The surface this binder covered, on a bacterial transferase, was made largely of loops. It ran from a patch of aromatic and charged side chains, across a hydrophobic stretch beside a glycine-rich loop, to an edge lined with lysine and arginine.

The target had this sequence: MYGVDKFPRMVDYVVPTGVRIADADRVRLGAHLAPGTTVMHEGFVNYNAGTLGASMVEGRISAGVVVGDGSDVGGGASIMGTLSGGGTHVISIGKRCLLGANSGLGISLGDDCVVEAGLYVTAGTRVTMPDSNSVKARELSGSSNLLFRRNSVSGAVEVLARDGQGIALNEDLHAN

The starting design, a 64-residue helical minibinder, had this one: FESLRELQEYFSEVENEEEIKRFLKEFEEFLKNNDLSPDERDMAEDLMVMALMYYKYLRRRRRQ

Predicted starting complex, target first:
């Protein structure tokens, strides 16, 4: 880590209506916070990132990441940043998702997804499907109604369908 | 490693303590040897935070 980085903070330029920010130093200029958003003391929101609706942000929303209405980012959780420079992959989190405390996320989620506390799901994470097949998490990117959890017996990362509809794989969105 | 993008892609495939230690060493060397734009510095900070947390996560699981 090189030196102290002194990036402009949002509240020195903009005070959003309907937003609560516990630590002004942790919201960068260029972040977007929709009304109803609370950024807790340990929460962090980088530039070109933010919330599209009411959300509780206790973890890190990295640059370029968009979090949908009603989604909560748990304390110590981190969402991997979206690369700039013309790529087509944008990490986004849909509506009503929950990223558990100290979780890590490196794929997009649709609506109504849950990542268990303390679980890391990066693009290369092997995830066990309900039919016992294993896939890389990138194949689940953007899908809705997913529960990611750890099997306490096997230690495997599992995914379950929250709504009983089965799980769609996202191989057709494998660009770049 | 020639770019932050390459580092980020490599990080996505890290699965164990040995690989994350190697990643962190390569990331440090990359940061020493490259001048980063302001945007790249922000992204590097995000990646470093996630990588250090992931390292702690993988270490706790090694005992299994």

Every structure and binding outcome I'll describe was computed, and none was measured. The binder met the target with its first and third helices. Mutations always refer to the binder, and each trial was compared with the parent sequence, the best design up to then.

We begin with R61K. The binder's R61, on the third helix, lay against the target's R150 despite their shared charge. The mutation was predicted to compromise affinity, and the variant could not be placed reliably on the target. Lysine perhaps kept the repulsion while losing the flat group that lets two arginines stack.

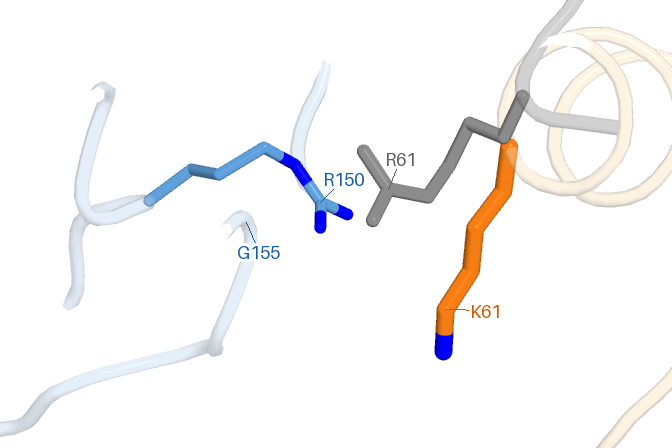
R61K near target R150 and G155, with the old side chain gray, the new one orange and the target's residues blue. In every panel, a dashed line is a polar contact in that particular model; the text follows the consensus of the predictions, so the two can differ.

Next came F11S, on the first helix, where the phenylalanine rested against the target's M80. Given this mutation, the variant was expected to fall short of the parent sequence in binding. No trustworthy binding arrangement emerged. A small, polar serine probably could not replace the ring's hydrophobic cover of the methionine.

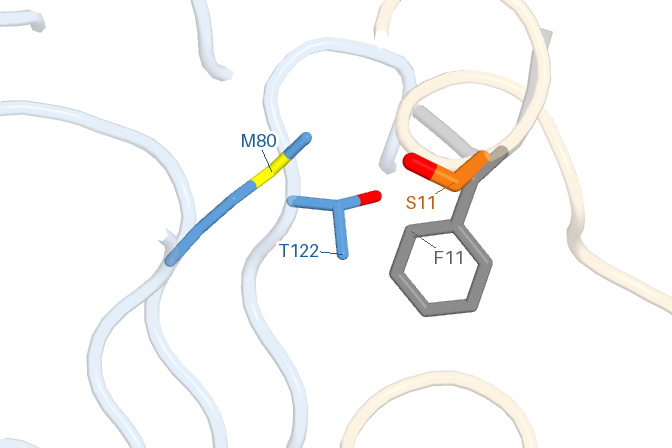
F11S laid onto the earlier design's pose, with target M80 and T122.

Trial 3 was M43E, at a third-helix methionine that leaned on the target's L83. The predicted consequence was strengthened binding. The glutamate still met L83, and it hydrogen bonded to target Y47 and to both the side chain and backbone of S84. Those donors apparently suited a carboxylate, whose stem could still serve the leucine. M43E entered the parent sequence.

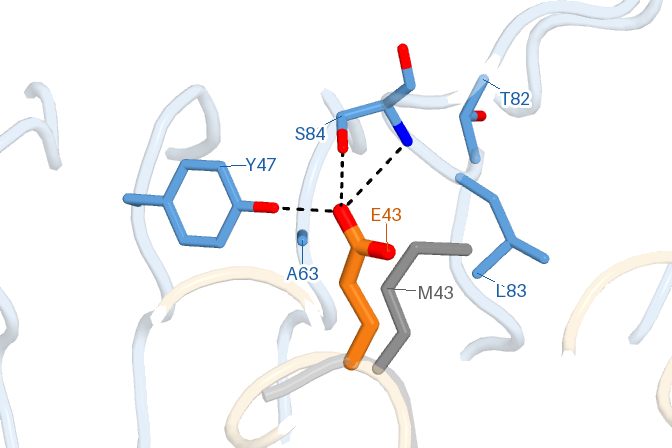
M43E among target Y47, L83 and S84.

One position back, we have D42Q. The aspartate formed a salt bridge with the target's R28, touched Y47 and bonded through its backbone to N46. Under this mutation, predicted affinity moved sharply upward. Glutamine kept the N46 bond, hydrogen bonded to R28, and lay against F7, R28 and Y47. Shedding a negative charge beside aromatic rings, with target D5 nearby, may have been worth more than the salt bridge. D42Q was carried forward too.

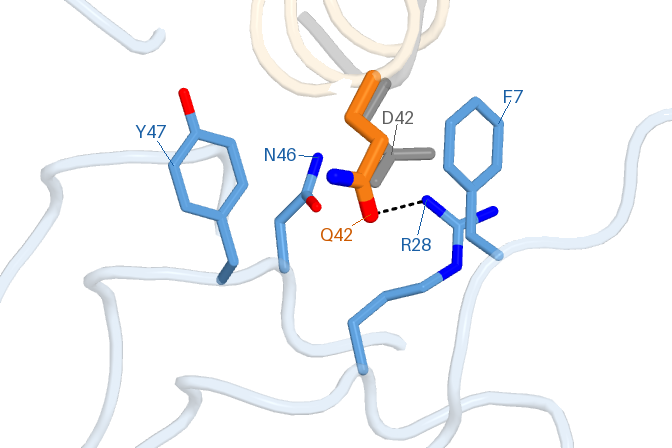
D42Q with target F7, R28, N46 and Y47.

E2S changed a residue at the binder's N-terminus that had no lasting contact with the target. The mutation was predicted to spare affinity. Serine made no steady contact either, so the position presumably lay too far out to matter, and the parent sequence stood.

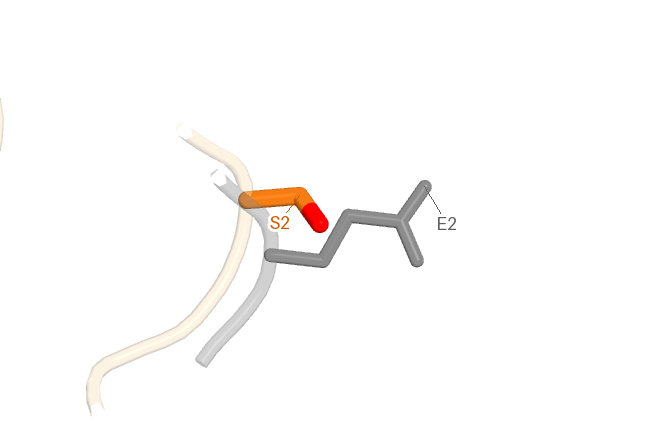
E2S, with no target residue close enough to be drawn.

With D39E, we return to the third helix, where the aspartate sat against the target's Y47. The variant was expected to fall far short of the parent sequence in binding. Glutamate still reached Y47, but binder R41 lost target F7, Q42 lost its bond to N46, and distant Y57 lost L119. One extra methylene may have shifted the seating of the whole helix.

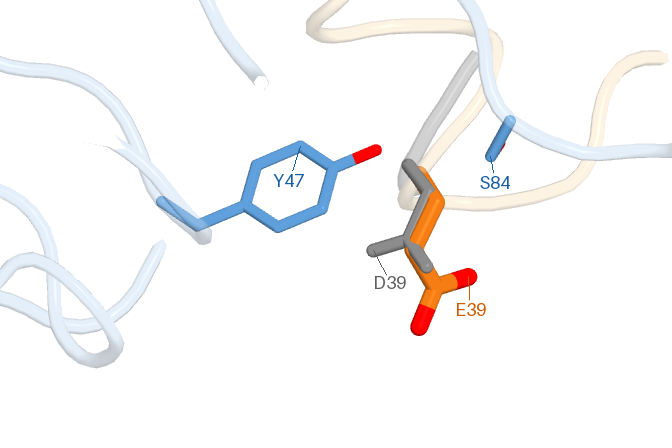
D39E beside target Y47 and S84.

Trial 7 combined M53G/R61I. The binder's M53 only grazed target Y120, while R61 pressed against the like-charged R150. The computed consequence was stronger binding. Glycine remained marginal to Y120, and isoleucine met R150 without a charge. The binder's L4 and R5 gained contact with L83, and F11 with T122, though R41 and Q42 lost some contacts. Relief of repulsion would fit the earlier lysine result, but neither mutation was tested alone. Both joined the parent sequence.

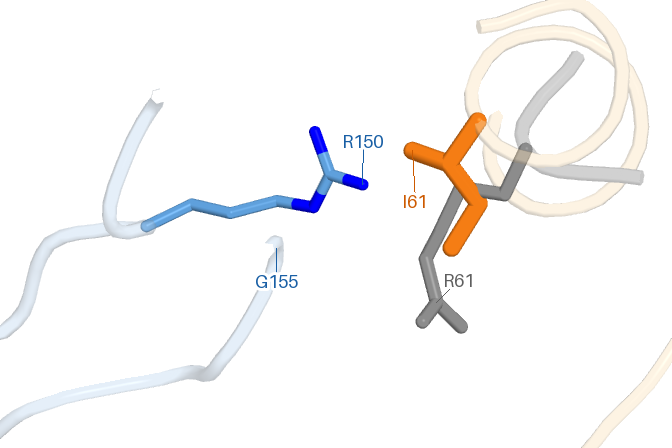
R61I, from M53G/R61I, near target R150 and G155.

Now consider D46F. This third-helix aspartate made a salt bridge with the target's R60, hydrogen bonded to N46 and the backbone of A63, and touched S62. Under the mutation, predicted affinity dropped steeply, and no dependable complex was obtained. A bulky ring with no hydrogen-bonding groups was probably a poor occupant for such a polar site.

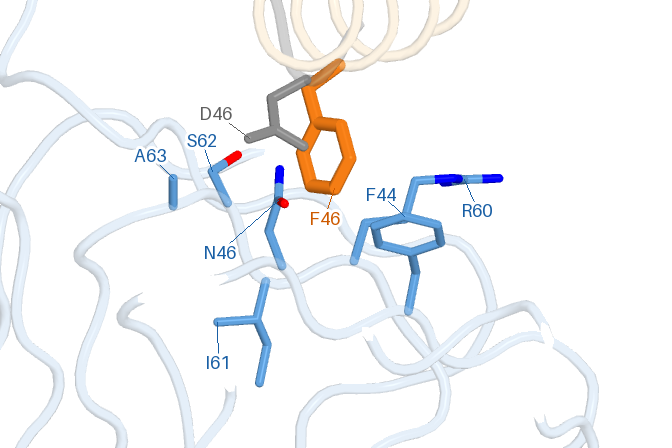
D46F among target F44, N46, R60, S62 and A63.

R5A shortened a first-helix arginine that lay along the target's L83 and G87 and bonded to the backbone of G86. The mutation left predicted affinity about where it was. Alanine just brushed L83, which suggested that the arginine's hold on this glycine-rich loop had contributed little. The arginine stayed.

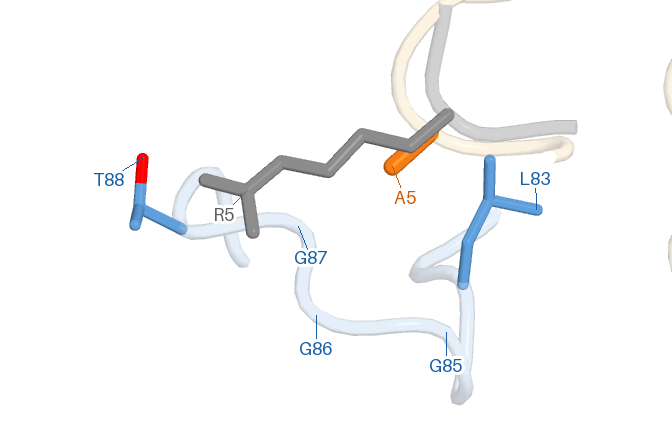
R5A beside target L83, G86 and G87.

In E13G/E45R, two binder glutamates changed. E13 had salt bridges to the target's K136 and R138, and E45 had one to R28. Given the pair, the variant was expected to bind less well than the parent sequence. Glycine held no contact, while arginine paired with target D5 and touched F7 but brought positive charge close to R28. Lost bridges, new repulsion or a glycine-loosened helix could each have been responsible.

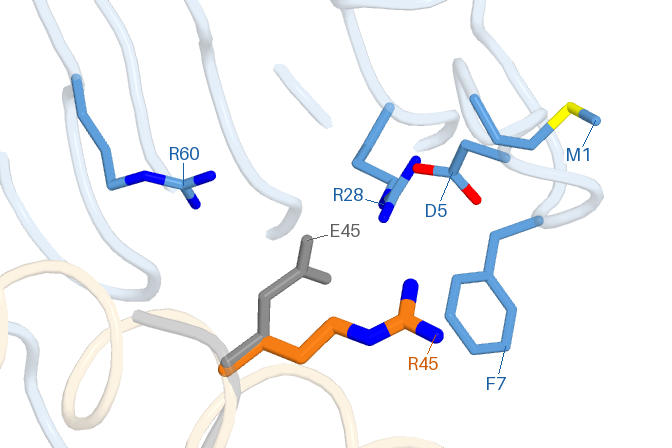
E45R, from E13G/E45R, with target D5, F7, R28 and R60.

Then came E15Q, in the loop after the first helix, where the glutamate formed a salt bridge with the target's R126. The predicted consequence was preserved binding. Glutamine hydrogen bonded to the backbone of G124 instead, plausibly an even trade at an exposed edge. The parent sequence was unchanged.

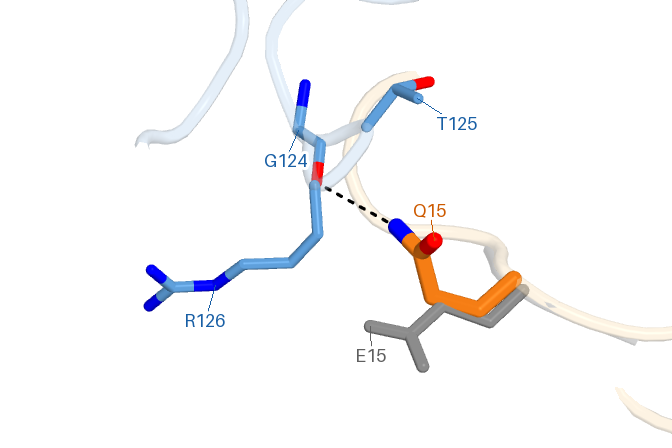
E15Q near target G124, T125 and R126.

M50F took us to the middle of the interface, where the methionine nestled among the target's S78, M80, G104, L105 and Y120. Under this mutation, modelled affinity hardly moved. The ring kept those neighbours and added I79 and T122, but binder F11 and S12 lost their hold on T122. The gains and losses may have cancelled, and methionine was retained.

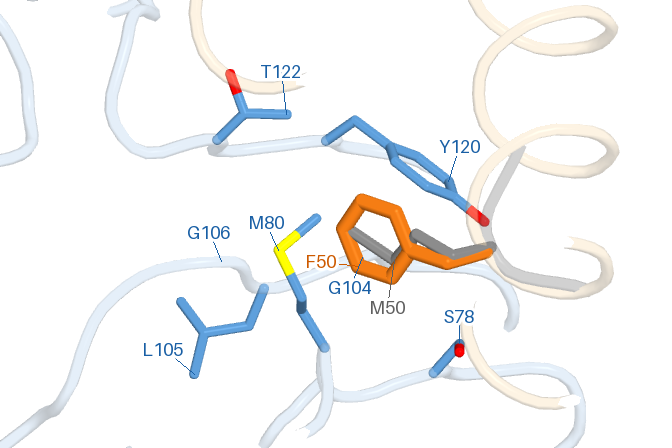
M50F among target S78, M80, G104, L105, Y120 and T122.

Its neighbour was changed in V49I. The valine rested on the target's R60, and the mutation was predicted to spare affinity. Isoleucine rested on the same arginine, its extra carbon apparently finding nothing new, so valine stayed.

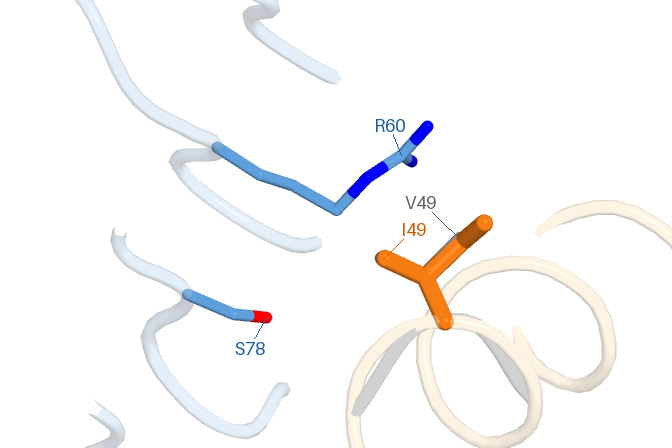
V49I with target R60 and S78.

Q42N revisited the glutamine, which now touched the target's F7 and Y47 and hydrogen bonded to R28. The variant was expected to roughly equal the parent sequence in binding. Asparagine kept those contacts and added a bond to N46, while binder M50 lost M80. Since asparagine is about the size of aspartate, the earlier gain probably owed more to charge than to length. Glutamine remained.

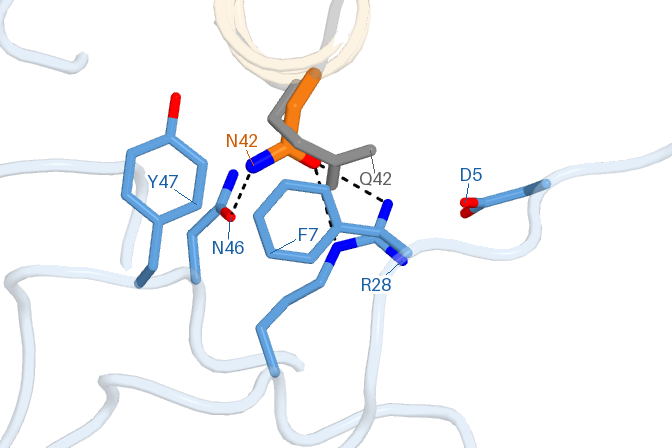
Q42N with target F7, R28, N46 and Y47.

Trial 15 was Q8F/Q42K. On the first helix, Q8 lay against the target's M80 and L83 and bonded to the backbone of G81, while Q42 met F7, Y47 and R28. The computed consequence was essentially unchanged binding. Phenylalanine covered the same residues without the hydrogen bond, and lysine lay along F7, R28 and Y47, its backbone bonding to N46. Both sites seemed tolerant, although opposing effects could have been hidden. Neither mutation was kept.

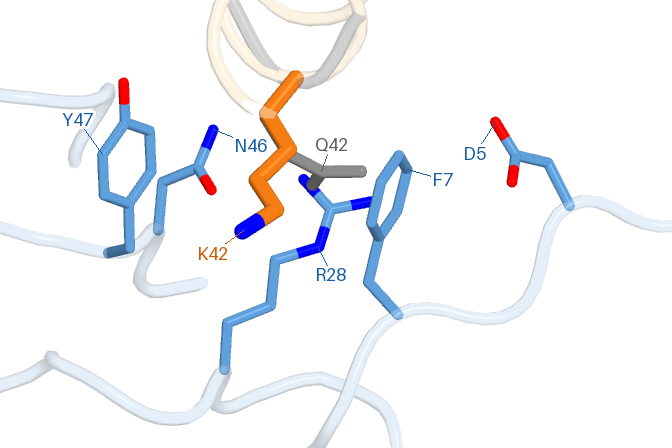
Q42K, from Q8F/Q42K, with target D5, F7, R28, N46 and Y47.

Q8Y/G53M again replaced the glutamine beside target M80, G81 and L83, and restored methionine where glycine skimmed Y120. Under the pair, predicted affinity moved downward. Tyrosine contacted the same residues as phenylalanine had, and methionine scarcely reached Y120. Elsewhere, binder R41 gained F7, but F11 lost T122, and D39 and E43 loosened their hold on Y47 and S84, respectively. A preference for glycine at 53 would fit trial 7, though the tyrosine could also have been responsible.

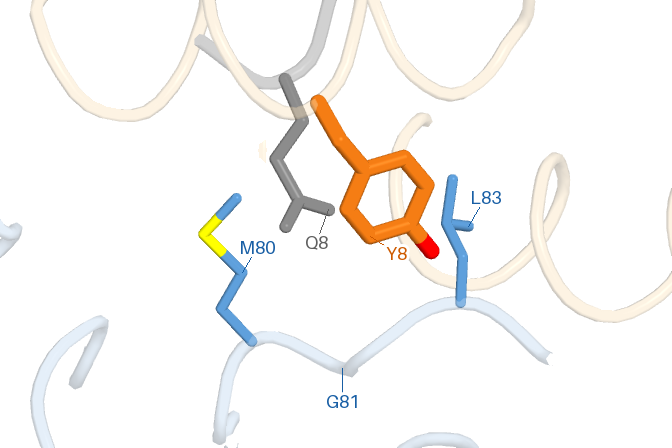
Q8Y, from Q8Y/G53M, against target M80, G81 and L83.

A44Q altered a third-helix alanine with no persistent target contact. The mutation was predicted to compromise affinity severely, and the variant found no well-defined position on the target. The contacts did not explain this; perhaps the binder's own fold needed a small helix-forming residue there.

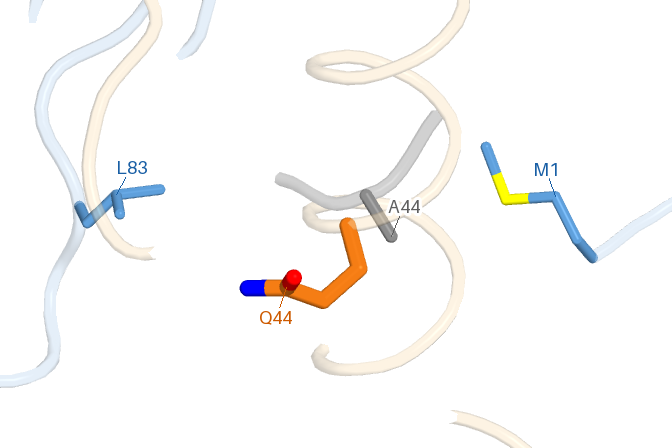
A44Q laid onto the earlier design's pose, with target M1 and L83.

A44P/E45M changed that same alanine together with the glutamate that bridged to the target's R28. The variant was expected to fall short of the parent sequence in binding. Proline lightly touched L83, methionine found no stable partner, and binder R5 and D39 came away from L83 and Y47, respectively. A proline within the helix and the missing salt bridge were both plausible causes.

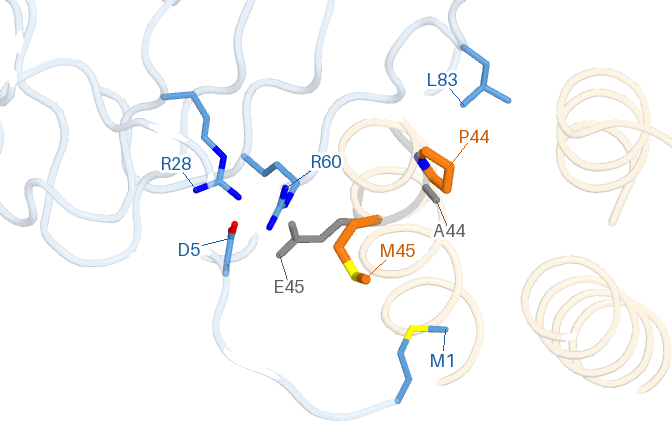
A44P/E45M with target D5, R28, R60 and L83.

P38L lay at the start of the third helix, where the proline made only glancing contact with the target's F7. The predicted consequence was strengthened binding. Leucine settled against F7, as did binder R41, and Q42 regained its contact with R28 and its backbone bond to N46. Binder L4 and R5 lost L83, and D39 lost a backbone bond to Y47. Fuller hydrophobic cover of F7 likely outweighed those losses, and P38L was kept.

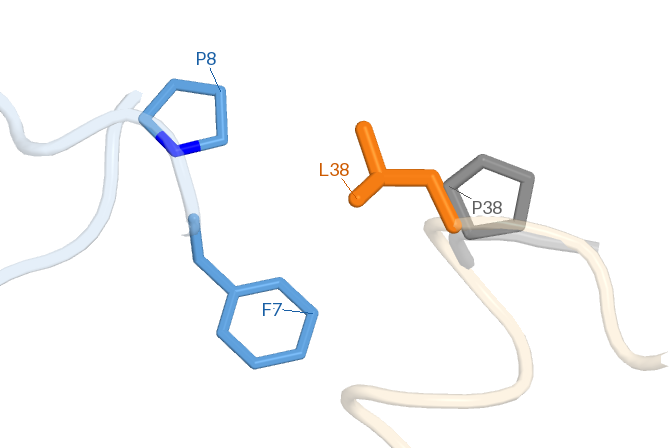
P38L beside target F7 and P8.

That left P38L/D42Q/M43E/M53G/R61I as the best design overall, predicted to bind far better than the start, with a confidently modelled interface.

Its sequence was: FESLRELQEYFSEVENEEEIKRFLKEFEEFLKNNDLSLDERQEAEDLMVMALGYYKYLRRIRRQ

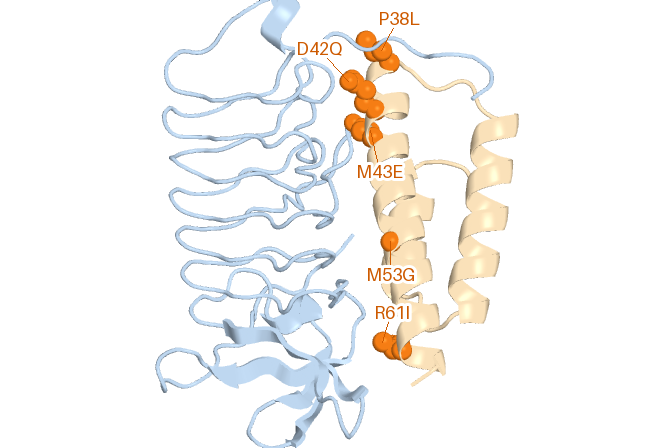
The whole final complex, with the target pale blue, the binder pale orange and the side chains that differ from the start as orange spheres.

So what did this target want from a binder? Along the third helix, the predictions favored leucine at 38 against target F7, a short aspartate at 39 against Y47, and a neutral amide at 42 near R28. They favored glutamate at 43 for the donors of Y47 and S84, and aspartate at 46 for the polar site around the target's N46, R60 and A63. The hydrophobic middle, around target M80 and Y120, suited phenylalanine at binder position 11 and either methionine or phenylalanine at 50.

From paired mutations only, and so less certainly, the predictions favored glycine at 53 with isoleucine at 61, and keeping the glutamates at 13 and 45 opposite the target's basic residues. They argued against serine at 11, a longer acid at 39, an acid at 42, glutamine in place of alanine at 44, an aromatic ring at 46, and lysine facing the target's R150.